The target was a VapC family toxin of a type II toxin-antitoxin system from a Candidatus Competibacteraceae bacterium. Its binding site was a largely helical surface, engaged by a 65-residue minibinder.

Target sequence: MTVLDSSAVLAWLLEEPGHKRVDAVLEKSLISTVNWSEVLQKVHPYQPDLAAFTARFSAIGLHIIPFSIDQAEQAATLYPQTKAAGLSLGDRACLALALTSQSMVLTADRAWRRIDVGVSIGLIQ

Starting binder: KTAFEQIQEIIDANRDDPSPHAQMSYAISMLLLGKLVARRLRVEGGPPSPAERAFLAEYARFKAQ

In silico complex, binder last:
Amino acid sequence: MTVLDSSAVLAWLLEEPGHKRVDAVLEKSLISTVNWSEVLQKVHPYQPDLAAFTARFSAIGLHIIPFSIDQAEQAATLYPQTKAAGLSLGDRACLALALTSQSMVLTADRAWRRIDVGVSIGLIQ
Amino acid sequence: KTAFEQIQEIIDANRDDPSPHAQMSYAISMLLLGKLVARRLRVEGGPPSPAERAFLAEYARFKAQ
């Protein structure tokens, strides 16, 4: 299984470099509701019905996973290892989902190259 | 309304509006429906419906740009 962060989904939506790698896994991928909120924030001006937009991604096969208590605890333990690389709470929510689902992460954000947190991290380009 | 019909309505409403906002709405909707139609055809098989064929013709032109 692959976990996507918001940058990966946005790259797919905007056809940014690396979007084909996201396209190849989109229908069998996971995303945290924290990162999904970031996607919705960006697309809201263009897609006013967010519930319908979310339903369309679920219909494609993207699994949108609620941010759980276990994931919140995991994200907290990741803070010392990720702060220096500039990762946000949303980025740690993505990593926490990957740890709890034993999955790799796919991201467009090159800052993730510098972290080693027991998660396999792929860059879309 | 089906997901196809809902997205097709957004496409139709924005296709001819040259504003950057409307063209972004159009582009996002074209990509979404392209993915949904491709998945339906792969998973369920069979020929595309007349509405899906009309959409796929427009989608091909969109991707050729």

The site combined nonpolar and aromatic target residues (Trp12, Leu13, Leu14, Tyr46, Phe53, Phe57, Ile60) with charged ones (Glu15, Asp23, Glu27, Arg56). All structures, and all gains, losses and neutral effects, were computed rather than measured. Each variant edited the best binder so far, called the reference, and was compared with it.

## Variant 1

A27K improved predicted binding and became the reference. Neither Ala27 nor Lys27, in binder helix 2, touched the target consistently, so the effect may have been indirect. Binder Leu31 and Leu32 gained packing on target Leu14 and Leu13, respectively, while binder Ser25 lost its hydrogen bond to the target backbone.

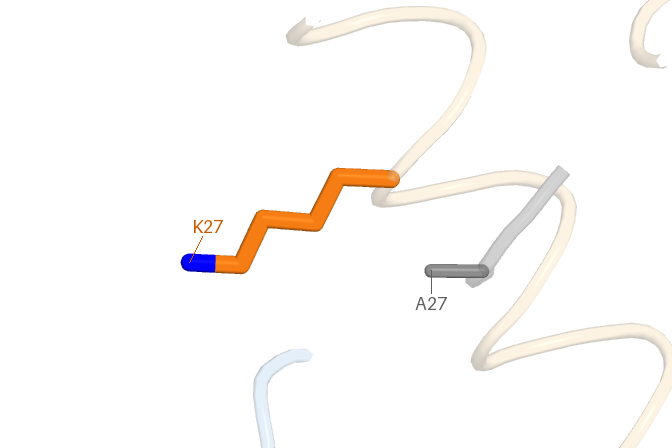
A27K, with no target residue near enough to draw; close-ups show old side chains in gray, new ones in orange and target residues in blue. Here and below, any dashes link polar atoms that lie close in one sampled model; the text follows the consensus of the predictions, so the two can differ.

## Variant 2

L32Q + Y59M weakened predicted binding. Binder Leu32 had packed against target Leu13 and Phe53; glutamine kept Phe53 and hydrogen-bonded to Arg56 but left Leu13. In binder helix 3, Met59 lost the tyrosine's marginal contact with target Glu15. Either edit could have been responsible.

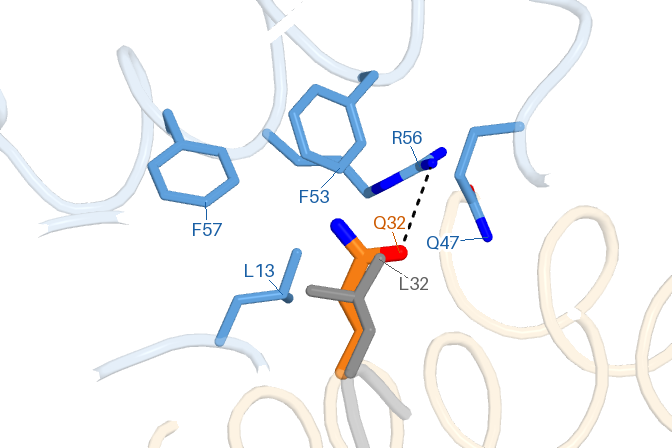
L32Q with target Leu13, Phe53 and Arg56.

## Variant 3

I7L + K35L + R42Q was computed to be unfavorable. The pose shifted, although binder Leu7 still packed on target Arg56. Replacing binder Lys35 and Arg42 removed salt bridges to target Glu15 and Glu27 and left a leucine beside acidic Asp23 and Glu27, plausibly a poor match.

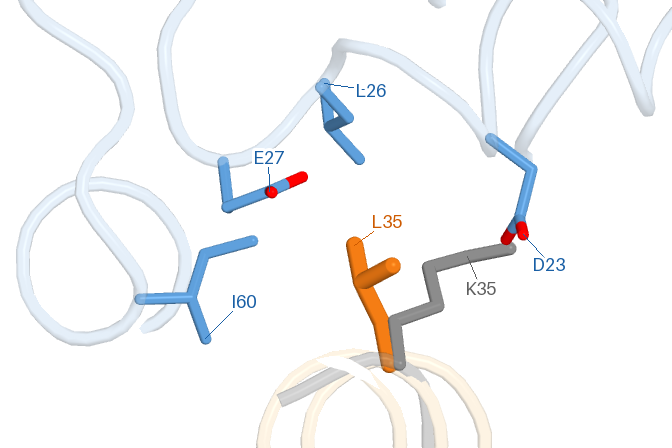
K35L with target Asp23, Leu26 and Glu27, the old binder superposed on the new pose.

## Variant 4

With L32R + K35E + L36I, predicted binding was much weaker. No reliable pose emerged. The edits may have put a charge against target Leu13 and Phe53, turned attraction to Glu15 into repulsion, or disturbed binder residue 36's packing on target Arg56.

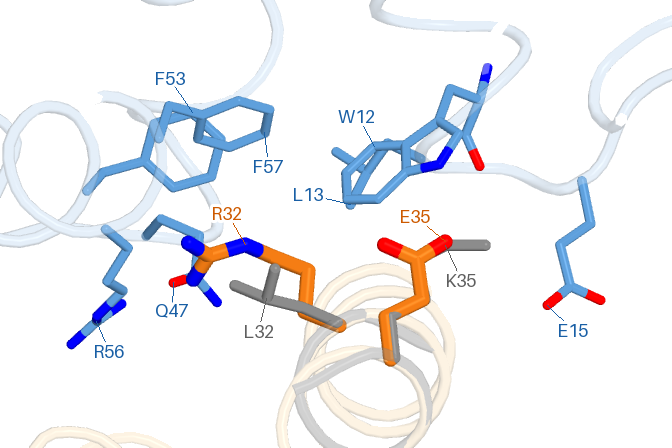
L32R + K35E overlaid on the reference pose, with target Leu13, Glu15 and Phe53.

## Variant 5

S25A + V37I strengthened the modelled interaction, and both edits were retained. Binder Ala25 packed on target Tyr46 as serine had, and binder residue 37 made no lasting contact in either form. The contacts did not explain the gain, though alanine may have stabilized helix 2.

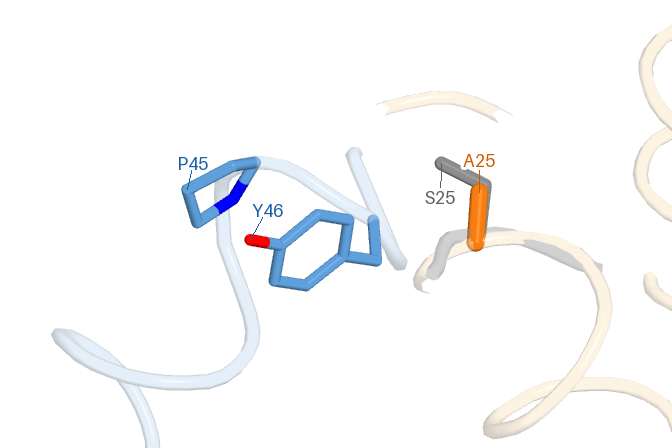
S25A with target Pro45 and Tyr46.

## Variant 6

L31Y + L32I + K35E sharply reduced predicted binding. The complex could not be modelled with confidence. Binder Leu31 and Leu32 had covered target Leu13, Leu14 and Phe53, and their replacements may have fitted poorly. Charge reversal at binder residue 35, shared with variant 4, was another possible cause.

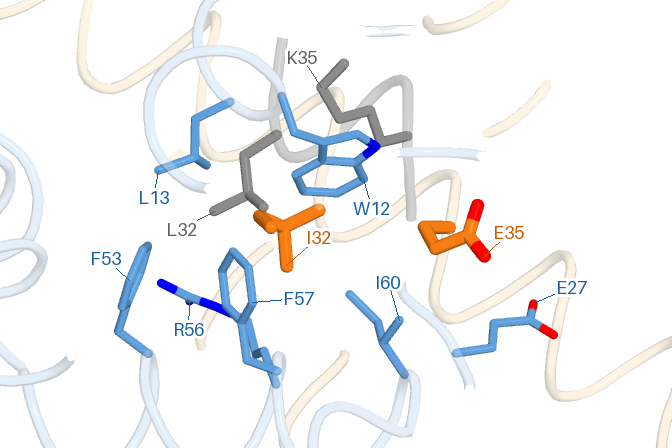
L32I + K35E with target Trp12, Leu13, Glu27 and Phe53.

## Variant 7

I28Y + S29R was computed to be strongly unfavorable. Binder Tyr28 kept the isoleucine's contacts with target Leu13, Leu14 and Tyr46 and added Val43. Binder Arg29 kept the hydrogen bond to target Gln47 and added one to the Tyr46 backbone. These additions did not account for the loss; crowding was a possibility.

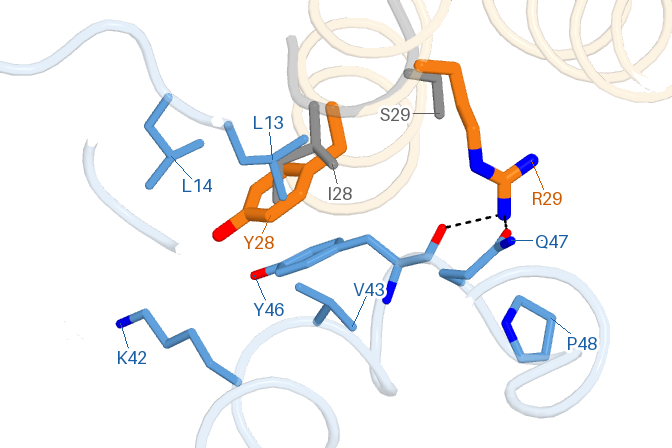
I28Y + S29R with target Leu13, Val43, Tyr46 and Gln47.

## Variant 8

Predicted binding was weaker with Q6Y + I10M + L32W. In binder helix 1, Tyr6 lost the glutamine's hydrogen bonds to target Asp49 and Arg56, while Met10 packed on target Pro48. Binder Trp32 reached target Arg56, but binder Ile7, Ile28 and Leu36 lost contacts, suggesting that the large ring displaced them.

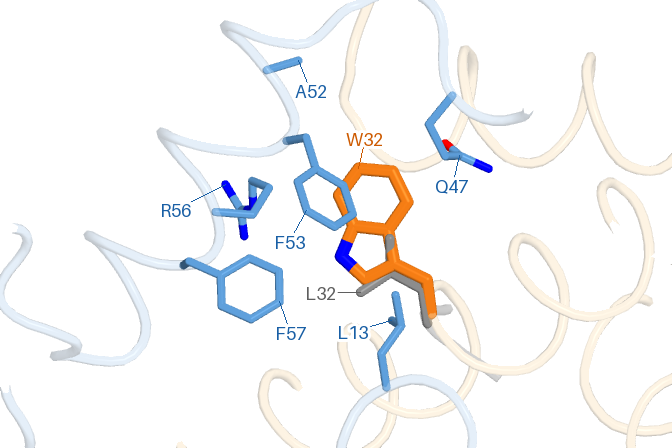
L32W with target Leu13, Phe53 and Arg56.

## Variant 9

Q6E + I37V left predicted binding essentially unchanged, and the reference was kept. Binder Glu6 exchanged hydrogen bonds with target Asp49 and Arg56 for a salt bridge to Arg56, but sat near the like-charged Asp49. Binder residue 37 still had no stable target contact.

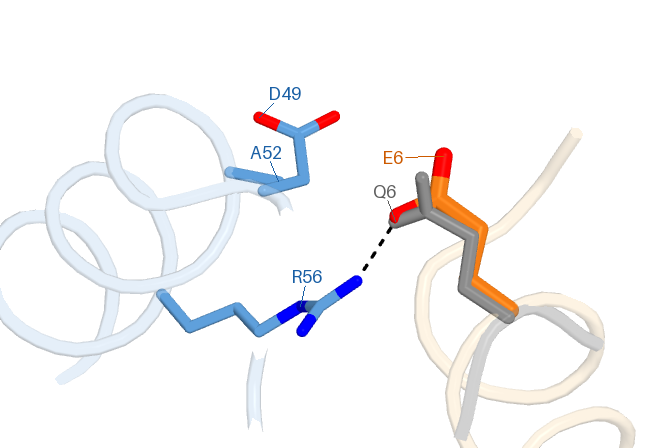
Q6E with target Asp49, Ala52 and Arg56.

## Variant 10

Q6E alone was computed to be neutral and was not retained. Attraction to target Arg56 and repulsion from Asp49 may have offset each other. The similarity to variant 9 implied that binder residue 37 mattered little, making S25A the likelier source of variant 5's gain.

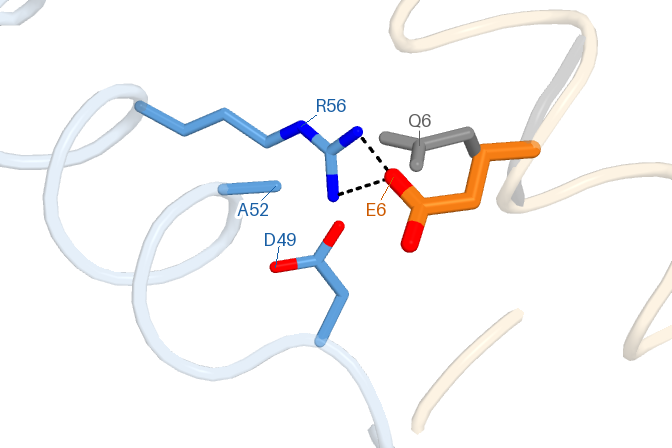
Q6E as a single edit, with target Asp49 and Arg56.

## Variant 11

The modelled interaction got weaker with H21I + I28W. Binder Ile21 kept the histidine's packing on target Tyr46 but lost its hydrogen bond to the Pro45 backbone. Binder Trp28 reached target Val43 and Phe53, and the pose moved, perhaps to accommodate it. Binder Gln6 lost its hydrogen bonds.

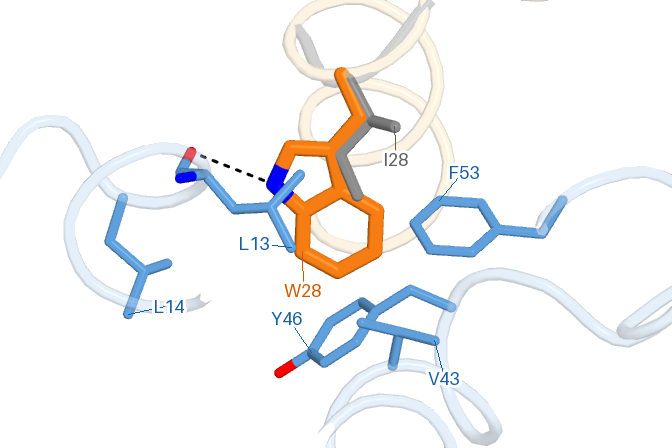
I28W with target Leu13, Val43, Tyr46 and Phe53, the old binder superposed on the new pose.

## Variant 12

H21F + M24F + I28F greatly reduced predicted binding. All the new rings packed on target Tyr46, and binder Phe24 and Phe28 widened their contacts, but binder residue 21 again lost its hydrogen bond. As in variants 7 and 11, an aromatic at binder residue 28 accompanied a loss, consistent with limited room.

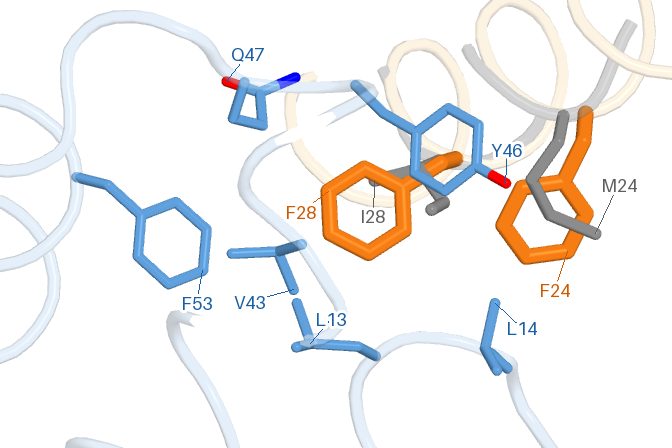
M24F + I28F with target Leu13, Leu14, Val43 and Tyr46.

## Variant 13

L31V + L32S + K63R made little difference to predicted binding and was not carried forward. Binder Val31 moved from target Leu14 to Trp12 and Leu13. Binder Ser32 left target Leu13 and Phe53 for Trp12 and Phe57 and hydrogen-bonded to Arg56, while binder Arg63 preserved the salt bridge to target Glu15. A small polar residue was thus tolerated at position 32 in this combination.

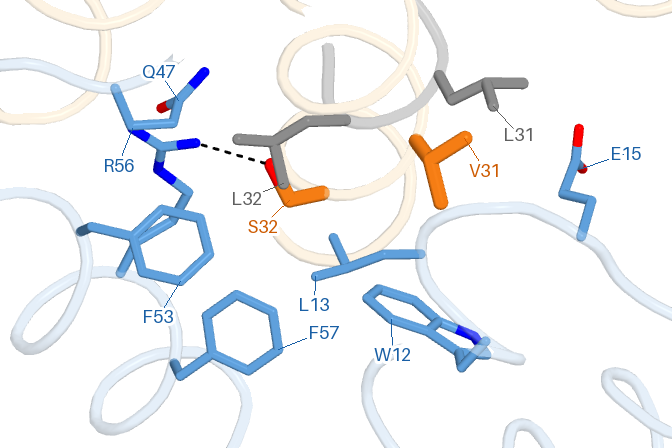
L31V + L32S with target Trp12, Leu13, Arg56 and Phe57.

## Variant 14

Predicted binding was stronger with I10E + G34A + R39I, which became the reference. Binder Ile10 had only grazed the target, whereas Glu10 formed a salt bridge with target Arg56, although binder Gln6 lost its hydrogen bonds. Binder Ile39 gave up the arginine's salt bridge to target Glu27 and hydrogen bond to the Ile60 backbone, but packed on both residues. Binder Ala34 made no steady contact and may have stiffened helix 2. The contributions were not separated.

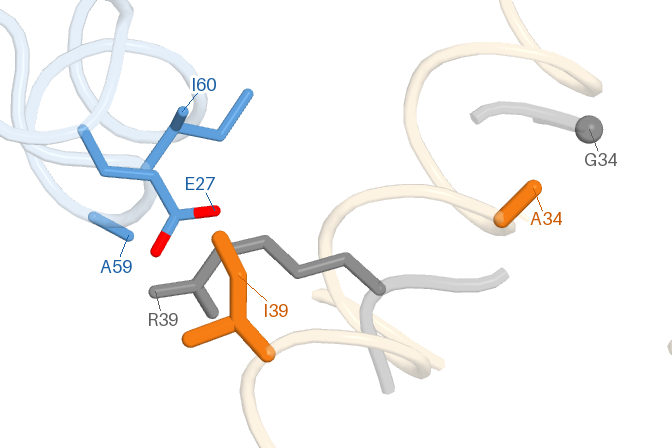
G34A + R39I with target Glu27, Ala59 and Ile60.

## Variant 15

L32F reduced predicted binding. Binder Leu32 now lay against target Trp12, Phe53 and Phe57, and phenylalanine added Leu13, Arg56 and Ile60. However, binder Ala25 and Ile28 lost target Tyr46, and binder Leu36 lost Arg56. The ring probably gained its contacts at its neighbors' expense.

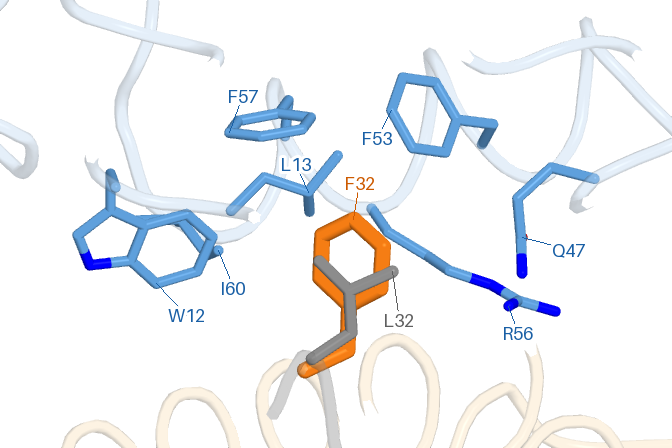
L32F with target Trp12, Phe53, Arg56 and Phe57.

## Variant 16

H21M + I28A + K63P made the modelled interaction much weaker. The binder could not be placed reliably. The edits removed the side chains that had hydrogen-bonded to target Pro45, packed among Leu13, Tyr46 and Gln47, and paired with Glu15. Proline may also have disrupted binder helix 3.

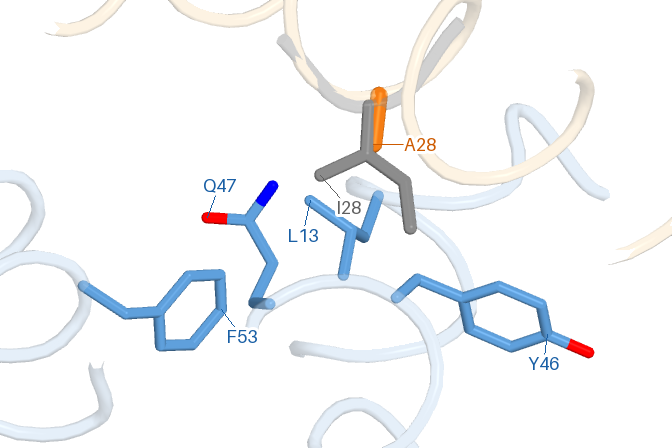
I28A overlaid on the reference pose, with target Leu13, Tyr46 and Gln47.

## Final design and target preferences

Variant 14 was the best overall, carrying I10E + S25A + A27K + G34A + V37I + R39I. Its predicted binding was much stronger than that of the starting binder, and its interface was modelled with confidence.

Final binder: KTAFEQIQEEIDANRDDPSPHAQMAYKISMLLLAKLIAIRLRVEGGPPSPAERAFLAEYARFKAQ

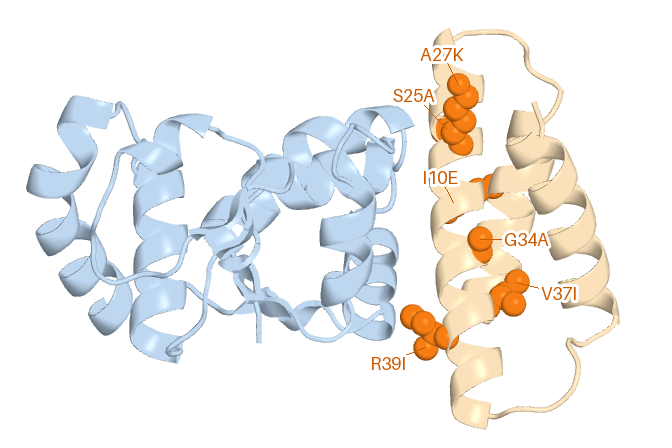
The final complex, with the target in pale blue, the binder in pale orange and side chains changed from the start as orange spheres.

The predictions favored an interface carried by binder helix 2, with medium-sized nonpolar side chains at its center: Ile28 against target Leu13 and Tyr46, Leu31 against Trp12 and Leu13, Leu32 against Trp12, Phe53 and Phe57, and Leu36 and Ile39 against Ile60. Near target Tyr46, they favored compact Ala25 beside Met24, with binder His21 and Ser29 supplying hydrogen bonds to target Pro45 and Gln47.

Around this center, the favored design matched charges: binder Lys35, Arg42 and Lys63 faced target Asp23, Glu27 and Glu15, and binder Glu10 faced target Arg56. Binder residues 6 and 37 tolerated conservative edits.

The predictions argued against aromatics at binder positions 28 and 32, alanine at 28, and replacement of His21 or Lys35, although only L32F was tested alone. Larger side chains that added contacts repeatedly accompanied weaker predicted binding.